User: The target is a tetratricopeptide repeat-containing protein from Pedobacter, possibly a single domain of it, and the design is a 72-residue minibinder.

Target: MKTVLLLLFVWLKIGTPDLSACRRLLDGSFGSEKVTGQFYGQLKDVDEDDAPVMLGFRAMSEFMMSKHLVNPFSRISHFNRGRRLLEAAIEKDHTSAELLFFRLAIQSNAPSLLRYSSNIREDKLNLICYLKTGANQPHADKELHKRIKYYLLVNPYCTGEEKTLIKTL

Starting design: MLDKYSPEQVKAIRKLAKFLLFAASLKKGMFGDGEPNSPEAEAAIRREARENLAKMLNVPITDEEFEEILAG

Here is the predicted structure of the unmutated complex.
């Protein structure tokens, strides 16, 4: 019983990475097909019964597969699955700064032809609000705060006035 | 140019063109260099989709013909 439970716990740790590992895999996947395959493989079994943020990371792994695959059918399939999973995750937790960050990043880079750019202003404003208020909490996610801040500073939909404010947050 | 095809073939060609345009939007727009909605990105997207359709149908397709195909 204890040995089986320990093995199951180890398998769960290996098969489902923590938030820090997910962020690392996502960042590495932008420039590496190999890291994208690793990211996708570790998250492909995450579903709607899992934490919404984990479903969001799975959605991002689908988008990264779309980035690196050559076959046009595969690109479209992975993009559409990523979109569906990300929207499902946000539906389950519409205030998650990590999930809104993912949607802003994807929609900011989507050509209008893909028809996935309707939430840019909403998500940007909610993320600025998160930066204003989230840093004051004693158990605030400082890594996420920094990741969102630095992304908004380079996001093309943030105005110069907004970027001036964001620098102070 | 679609006049030489049956109504069923025209329907398939239009569906294929839209599929190829979406795939090109990912390749040349979202994952391409530069801004995804720039005139340069849009031109690259449309050229890629038109060239791939021409290759799959084994006939040349002009820009005007491609736009007519998409418009249906």

How does the design sit on the target?

Reply: Every structure and outcome here is a computer prediction, with no experimental measurement behind it. The binder's first helix lays Phe19, Phe22, Ala23 and Leu26 across a hydrophobic surface that includes target Pro72, Phe73, Ile76, Phe79 and Leu114. Further along, binder Met30 reaches target Phe79 and Ile106, and binder Phe31 meets target Ser66 and Lys67. In the following loop, binder Pro36 and Asn37 rest against target Pro111, and Asn37 hydrogen-bonds to target Ser112. Each step is compared with the reference, the best design so far.

User: What does p.Phe31Leu do to the binder?

Reply: It scores far below the reference. Phe31 lies against target Ser66 and Lys67, whereas the leucine variant cannot be placed reliably. Leucine keeps the hydrophobicity, so the site may need a broad, flat ring.

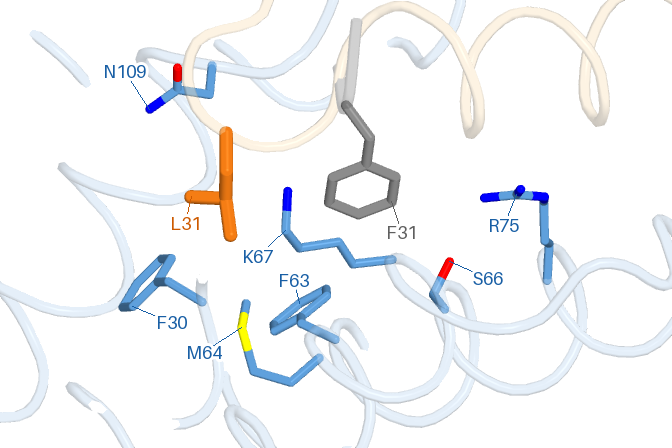
Close-up of p.Phe31Leu laid onto the earlier pose near target Phe63, Ser66 and Lys67, with the old side chain gray, the new one orange and target residues blue. Here and below, any dashes link polar atoms that lie close in one sampled model; the text goes by what most predictions agree on, which may be fewer bonds.

User: And p.Phe31Pro?

Reply: The modelled interaction gets much weaker, and the pose is again uncertain. Proline removes the aromatic ring beside target Ser66 and Lys67 and, lacking a backbone NH, may also distort the helix.

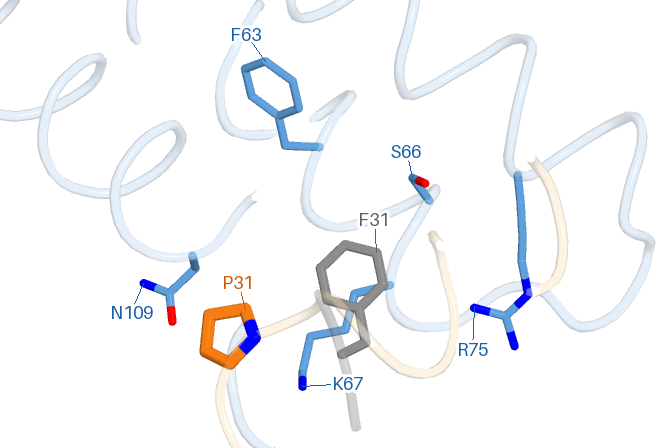
The p.Phe31Pro variant laid onto the earlier pose, by target Phe63, Ser66 and Lys67.

User: What about p.Leu21Gln?

Reply: It scores about level with the reference and is not kept. Glutamine touches target Leu113 as leucine does, perhaps through its methylene groups. Elsewhere, binder Leu20 gains contact with target Pro72, while binder Ser25 loses target Leu114.

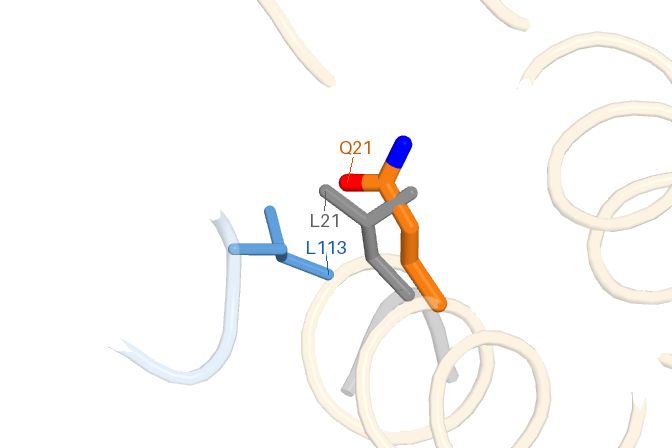
Close-up of p.Leu21Gln with target Leu113.

User: How does p.Met30Ile fare?

Reply: It is predicted to weaken binding greatly. Met30 nestles among target Phe79, Ile106, Asn109, Ala110, Pro111 and Leu114, but isoleucine yields no dependable arrangement. Branching right next to the backbone may fit poorly where a flexible methionine can thread in.

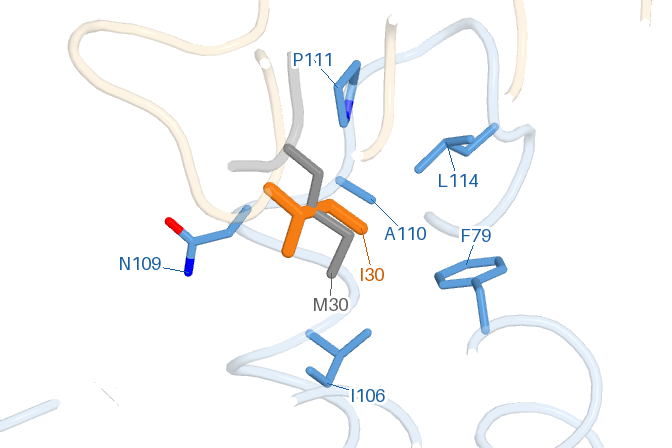
The p.Met30Ile substitution among target Phe79, Ile106, Asn109 and Leu114.

User: What happens with p.Phe31Tyr?

Reply: It scores far below the reference. The ring that meets target Ser66 and Lys67 gains only a hydroxyl, yet the binder's placement becomes doubtful. Aromaticity alone seems insufficient, and the hydroxyl may lack room or a partner.

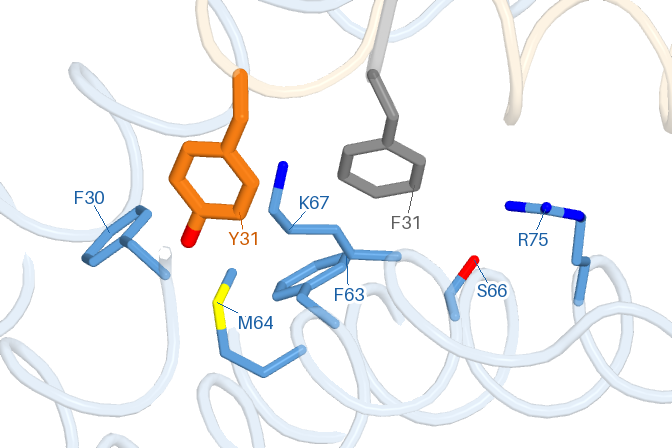
The p.Phe31Tyr variant laid onto the earlier pose, near target Phe63, Met64, Ser66 and Lys67.

User: And p.Phe31Trp?

Reply: This is predicted to strengthen binding, and it becomes the reference. Tryptophan keeps the contact with target Lys67 and turns the one with target Ser66 into a hydrogen bond. The backbone of binder Met30 also gains a hydrogen bond to target Asn109. Indole plausibly suits the site by offering a broad face and an NH donor, placed differently from tyrosine's hydroxyl.

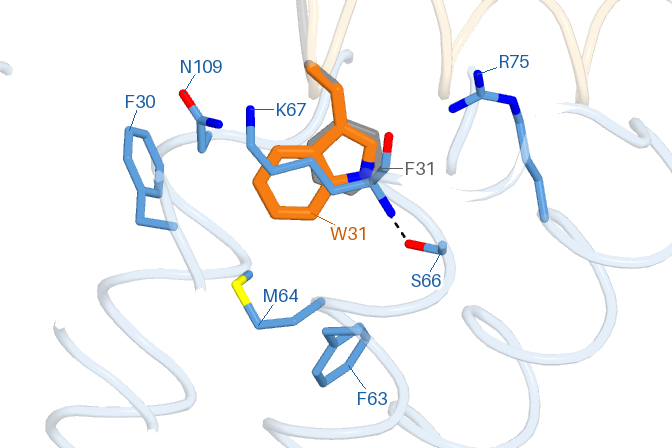
Close-up of p.Phe31Trp with target Phe63, Ser66, Lys67 and Asn109.

User: With Trp31 in place, what does p.Gly29Glu do?

Reply: The modelled interaction gets much weaker. Gly29 only grazes target Pro111, and the glutamate variant has no trustworthy pose. A long, charged side chain may crowd this spot, or the backbone may need glycine's freedom.

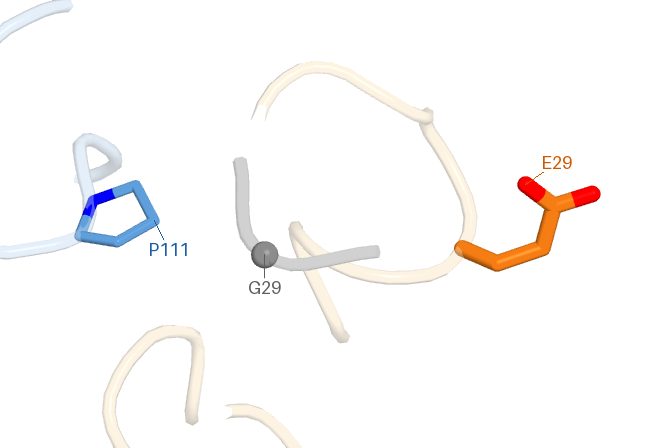
The p.Gly29Glu variant laid onto the earlier pose beside target Pro111.

User: What about p.Met30Leu?

Reply: Predicted binding is essentially unchanged, and methionine stays. Leucine keeps target Phe79 and touches Asn109 and Ala110, but gives up Ile106, Pro111, Leu114 and the backbone hydrogen bond to Asn109. Binder Ile45 also loses target Leu113. Leucine branches further out than isoleucine, which may explain why it is tolerated despite these losses.

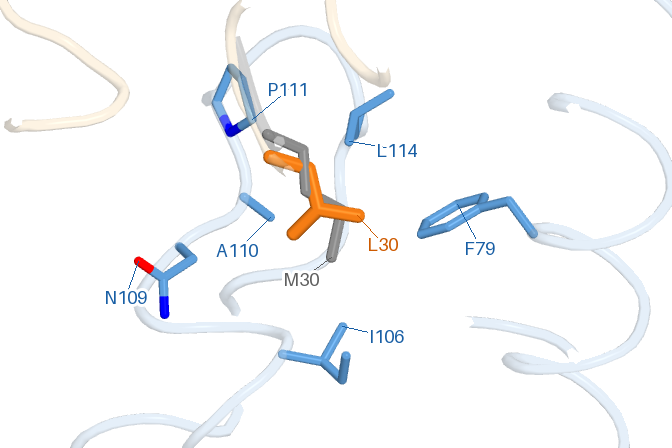
The p.Met30Leu substitution with target Phe79, Ile106, Asn109 and Ala110.

User: How does p.Lys27Met compare?

Reply: It scores far below the reference. Both lysine and methionine lie against target Arg75, so the contacts do not explain the drop. Removing a positive charge beside an arginine might look helpful, but the prediction does not reward it here.

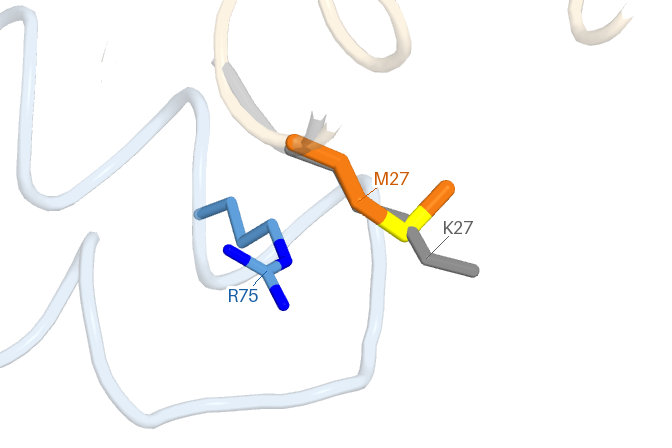
Close-up of p.Lys27Met with target Arg75.

User: And p.Gly29Ala?

Reply: It is predicted to weaken binding sharply. Glycine's light touch on target Pro111 gives way to an unresolved pose. Since even a methyl group fares badly, glutamate's charge is probably not the main problem at this position. Tight space or an unusual backbone shape would fit both results.

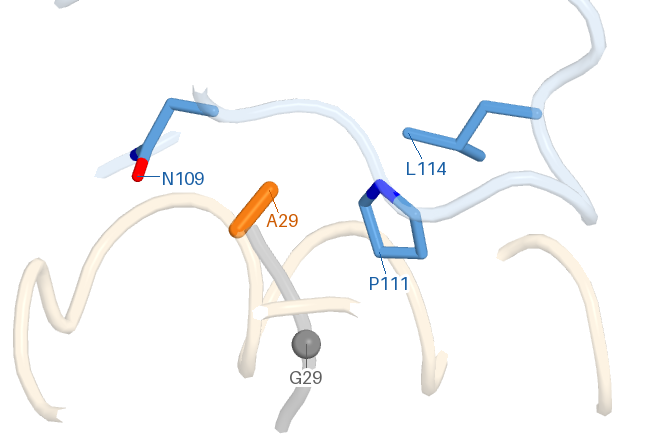
The p.Gly29Ala variant laid onto the earlier pose near target Asn109, Pro111 and Leu114.

User: What does p.Leu26Phe do?

Reply: The modelled interaction gets far weaker. Leu26 sits in the middle of the interface against target Arg75, Ile76, Phe79 and Leu114, and with phenylalanine the docking is uncertain. A larger, rigid ring probably overfills that space.

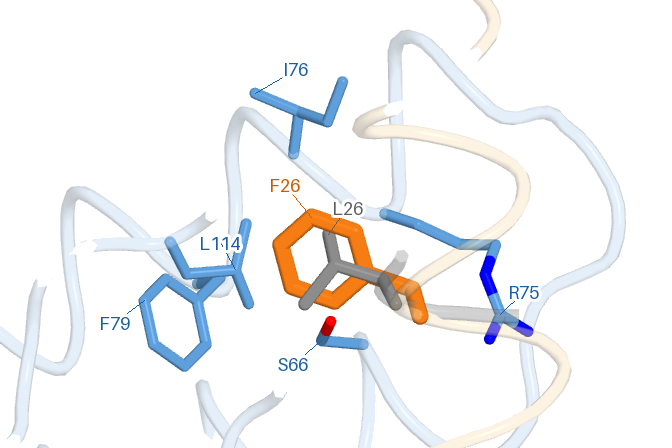
The p.Leu26Phe substitution among target Arg75, Ile76, Phe79 and Leu114.

User: What about p.Leu21Gln again, now alongside Trp31?

Reply: This time it scores far below the reference. Leu21 still meets target Leu113, but the glutamine variant has no reliable placement. The contacts do not show why the two backgrounds differ, so a neutral result in one design may not transfer to another.

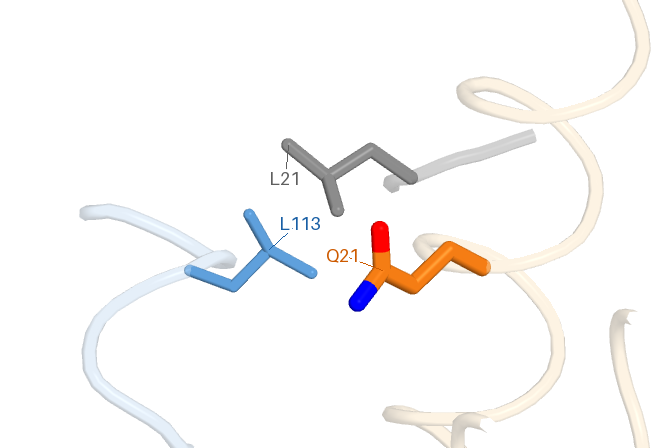
The p.Leu21Gln substitution beside target Leu113.

User: How does p.Trp31Glu fare?

Reply: It is predicted to weaken binding greatly. Tryptophan hydrogen-bonds to target Ser66 and leans on Lys67, whereas glutamate leaves the pose in doubt. An acid could in principle pair with that lysine, but this apparently cannot replace the ring.

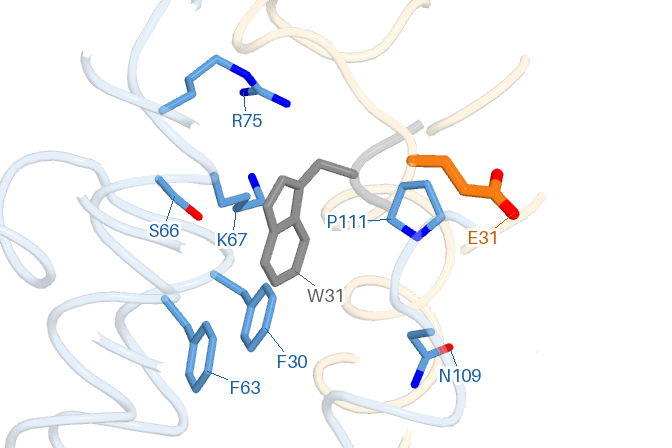
Close-up of p.Trp31Glu with target Phe63, Ser66 and Lys67.

User: And p.Pro36Gln, in the loop?

Reply: The modelled interaction gets much weaker. Pro36 rests on target Asn109 and Pro111, and no convincing pose emerges with glutamine. Proline probably supplies both a compact nonpolar surface and stiffness that holds the loop in place.

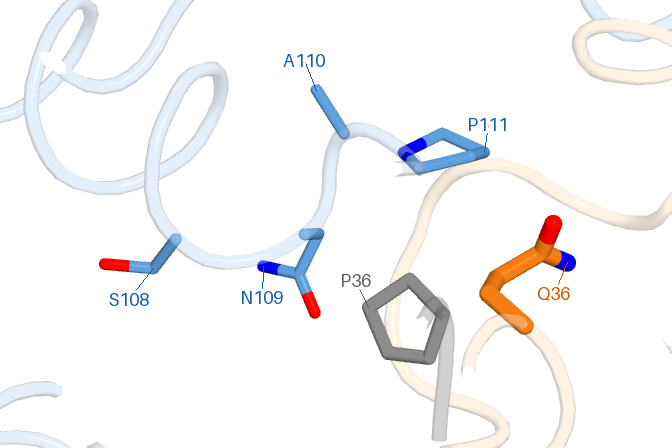
The p.Pro36Gln substitution near target Ser108, Asn109, Ala110 and Pro111.

User: What happens with p.Phe19Ala?

Reply: It scores far above the reference and takes its place. Phe19 presses against target Phe73 and Ile76, which alanine merely brushes. Binder Leu16 now reaches target Phe73, and binder Leu20 meets target Pro72. Meanwhile, binder Ser25 loses target Leu114, binder Leu26 loses target Ile76, and binder Lys27 comes close to the similarly charged target Arg75. The pattern suggests that removing the bulky ring lets the helix settle differently, with neighbouring leucines covering the surface.

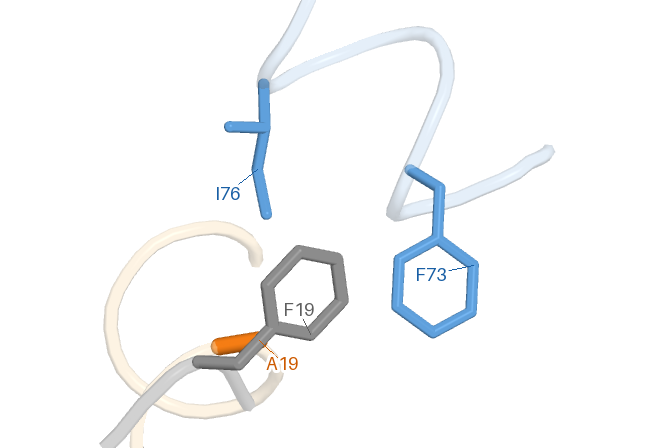
Close-up of p.Phe19Ala with target Phe73 and Ile76.

User: With Ala19 and Trp31 in place, what does p.Met30Tyr do?

Reply: It is predicted to weaken binding greatly. Tyrosine keeps target Phe79, Ile106 and a backbone hydrogen bond to Asn109, loses Leu114, reaches Phe63, Met64 and Lys67, and hydrogen-bonds to Ser66. Binder Leu26 regains target Ile76, and the backbone of binder Gly29 bonds to target Lys67. However, binder Trp31 loses both Ser66 and Lys67 and touches target Ala105 instead. Tyrosine seems to displace tryptophan from its site, a cost the new contacts do not repay.

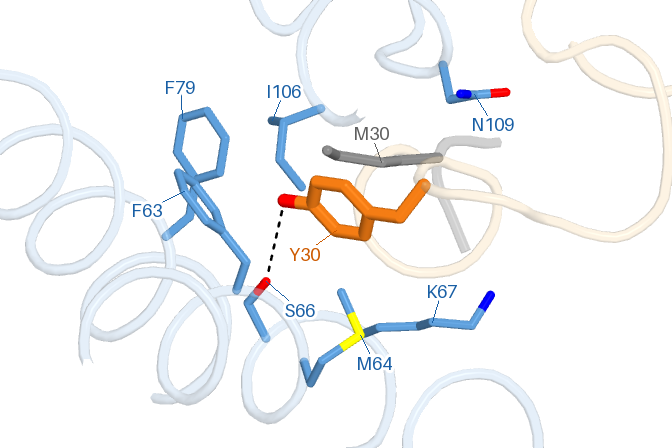
The p.Met30Tyr substitution, with the old binder laid onto the new pose, among target Phe63, Ser66, Lys67, Phe79 and Asn109.

User: Which design is best overall?

Reply: The one carrying p.Phe19Ala and p.Phe31Trp. It scores far above the starting design, and its interface is predicted with confidence.

Final design: MLDKYSPEQVKAIRKLAKALLFAASLKKGMWGDGEPNSPEAEAAIRREARENLAKMLNVPITDEEFEEILAG

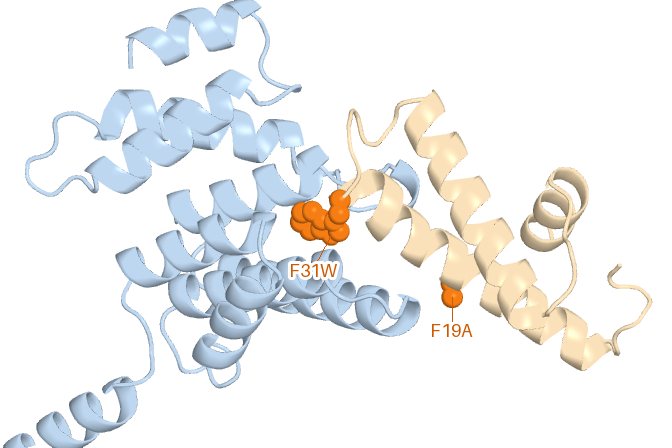
The whole final complex, with the target pale blue, the binder pale orange and the side chains changed by p.Phe19Ala and p.Phe31Trp as orange spheres.

User: What does this target want from a binder?

Reply: The predictions favor a helix with closely fitted hydrophobic side chains. Binder Phe22, Ala23 and Leu26 together cover target Pro72, Ile76, Phe79 and Leu114, though of these binder residues only Leu26 is tested, and phenylalanine is disfavored there. Small alanine is preferred to phenylalanine at binder position 19, with Leu16 and Leu20 meeting target Phe73 and Pro72.

Binder position 31 does best with tryptophan, which contacts target Phe63 and Lys67 and hydrogen-bonds to Ser66. Phenylalanine comes second, and leucine, proline, tyrosine and glutamate are best avoided. Position 30 favors methionine or leucine against target Phe79, rather than isoleucine or tyrosine.

The predictions also favor keeping binder Gly29 free of a side chain, Leu21 against target Leu113, Lys27 beside target Arg75, and Pro36 on target Asn109 and Pro111, next to the untested Asn37 that bonds to target Ser112. Extra bulk at positions 26, 29 and 30 is disfavored, even when, as with Tyr30, it brings new contacts.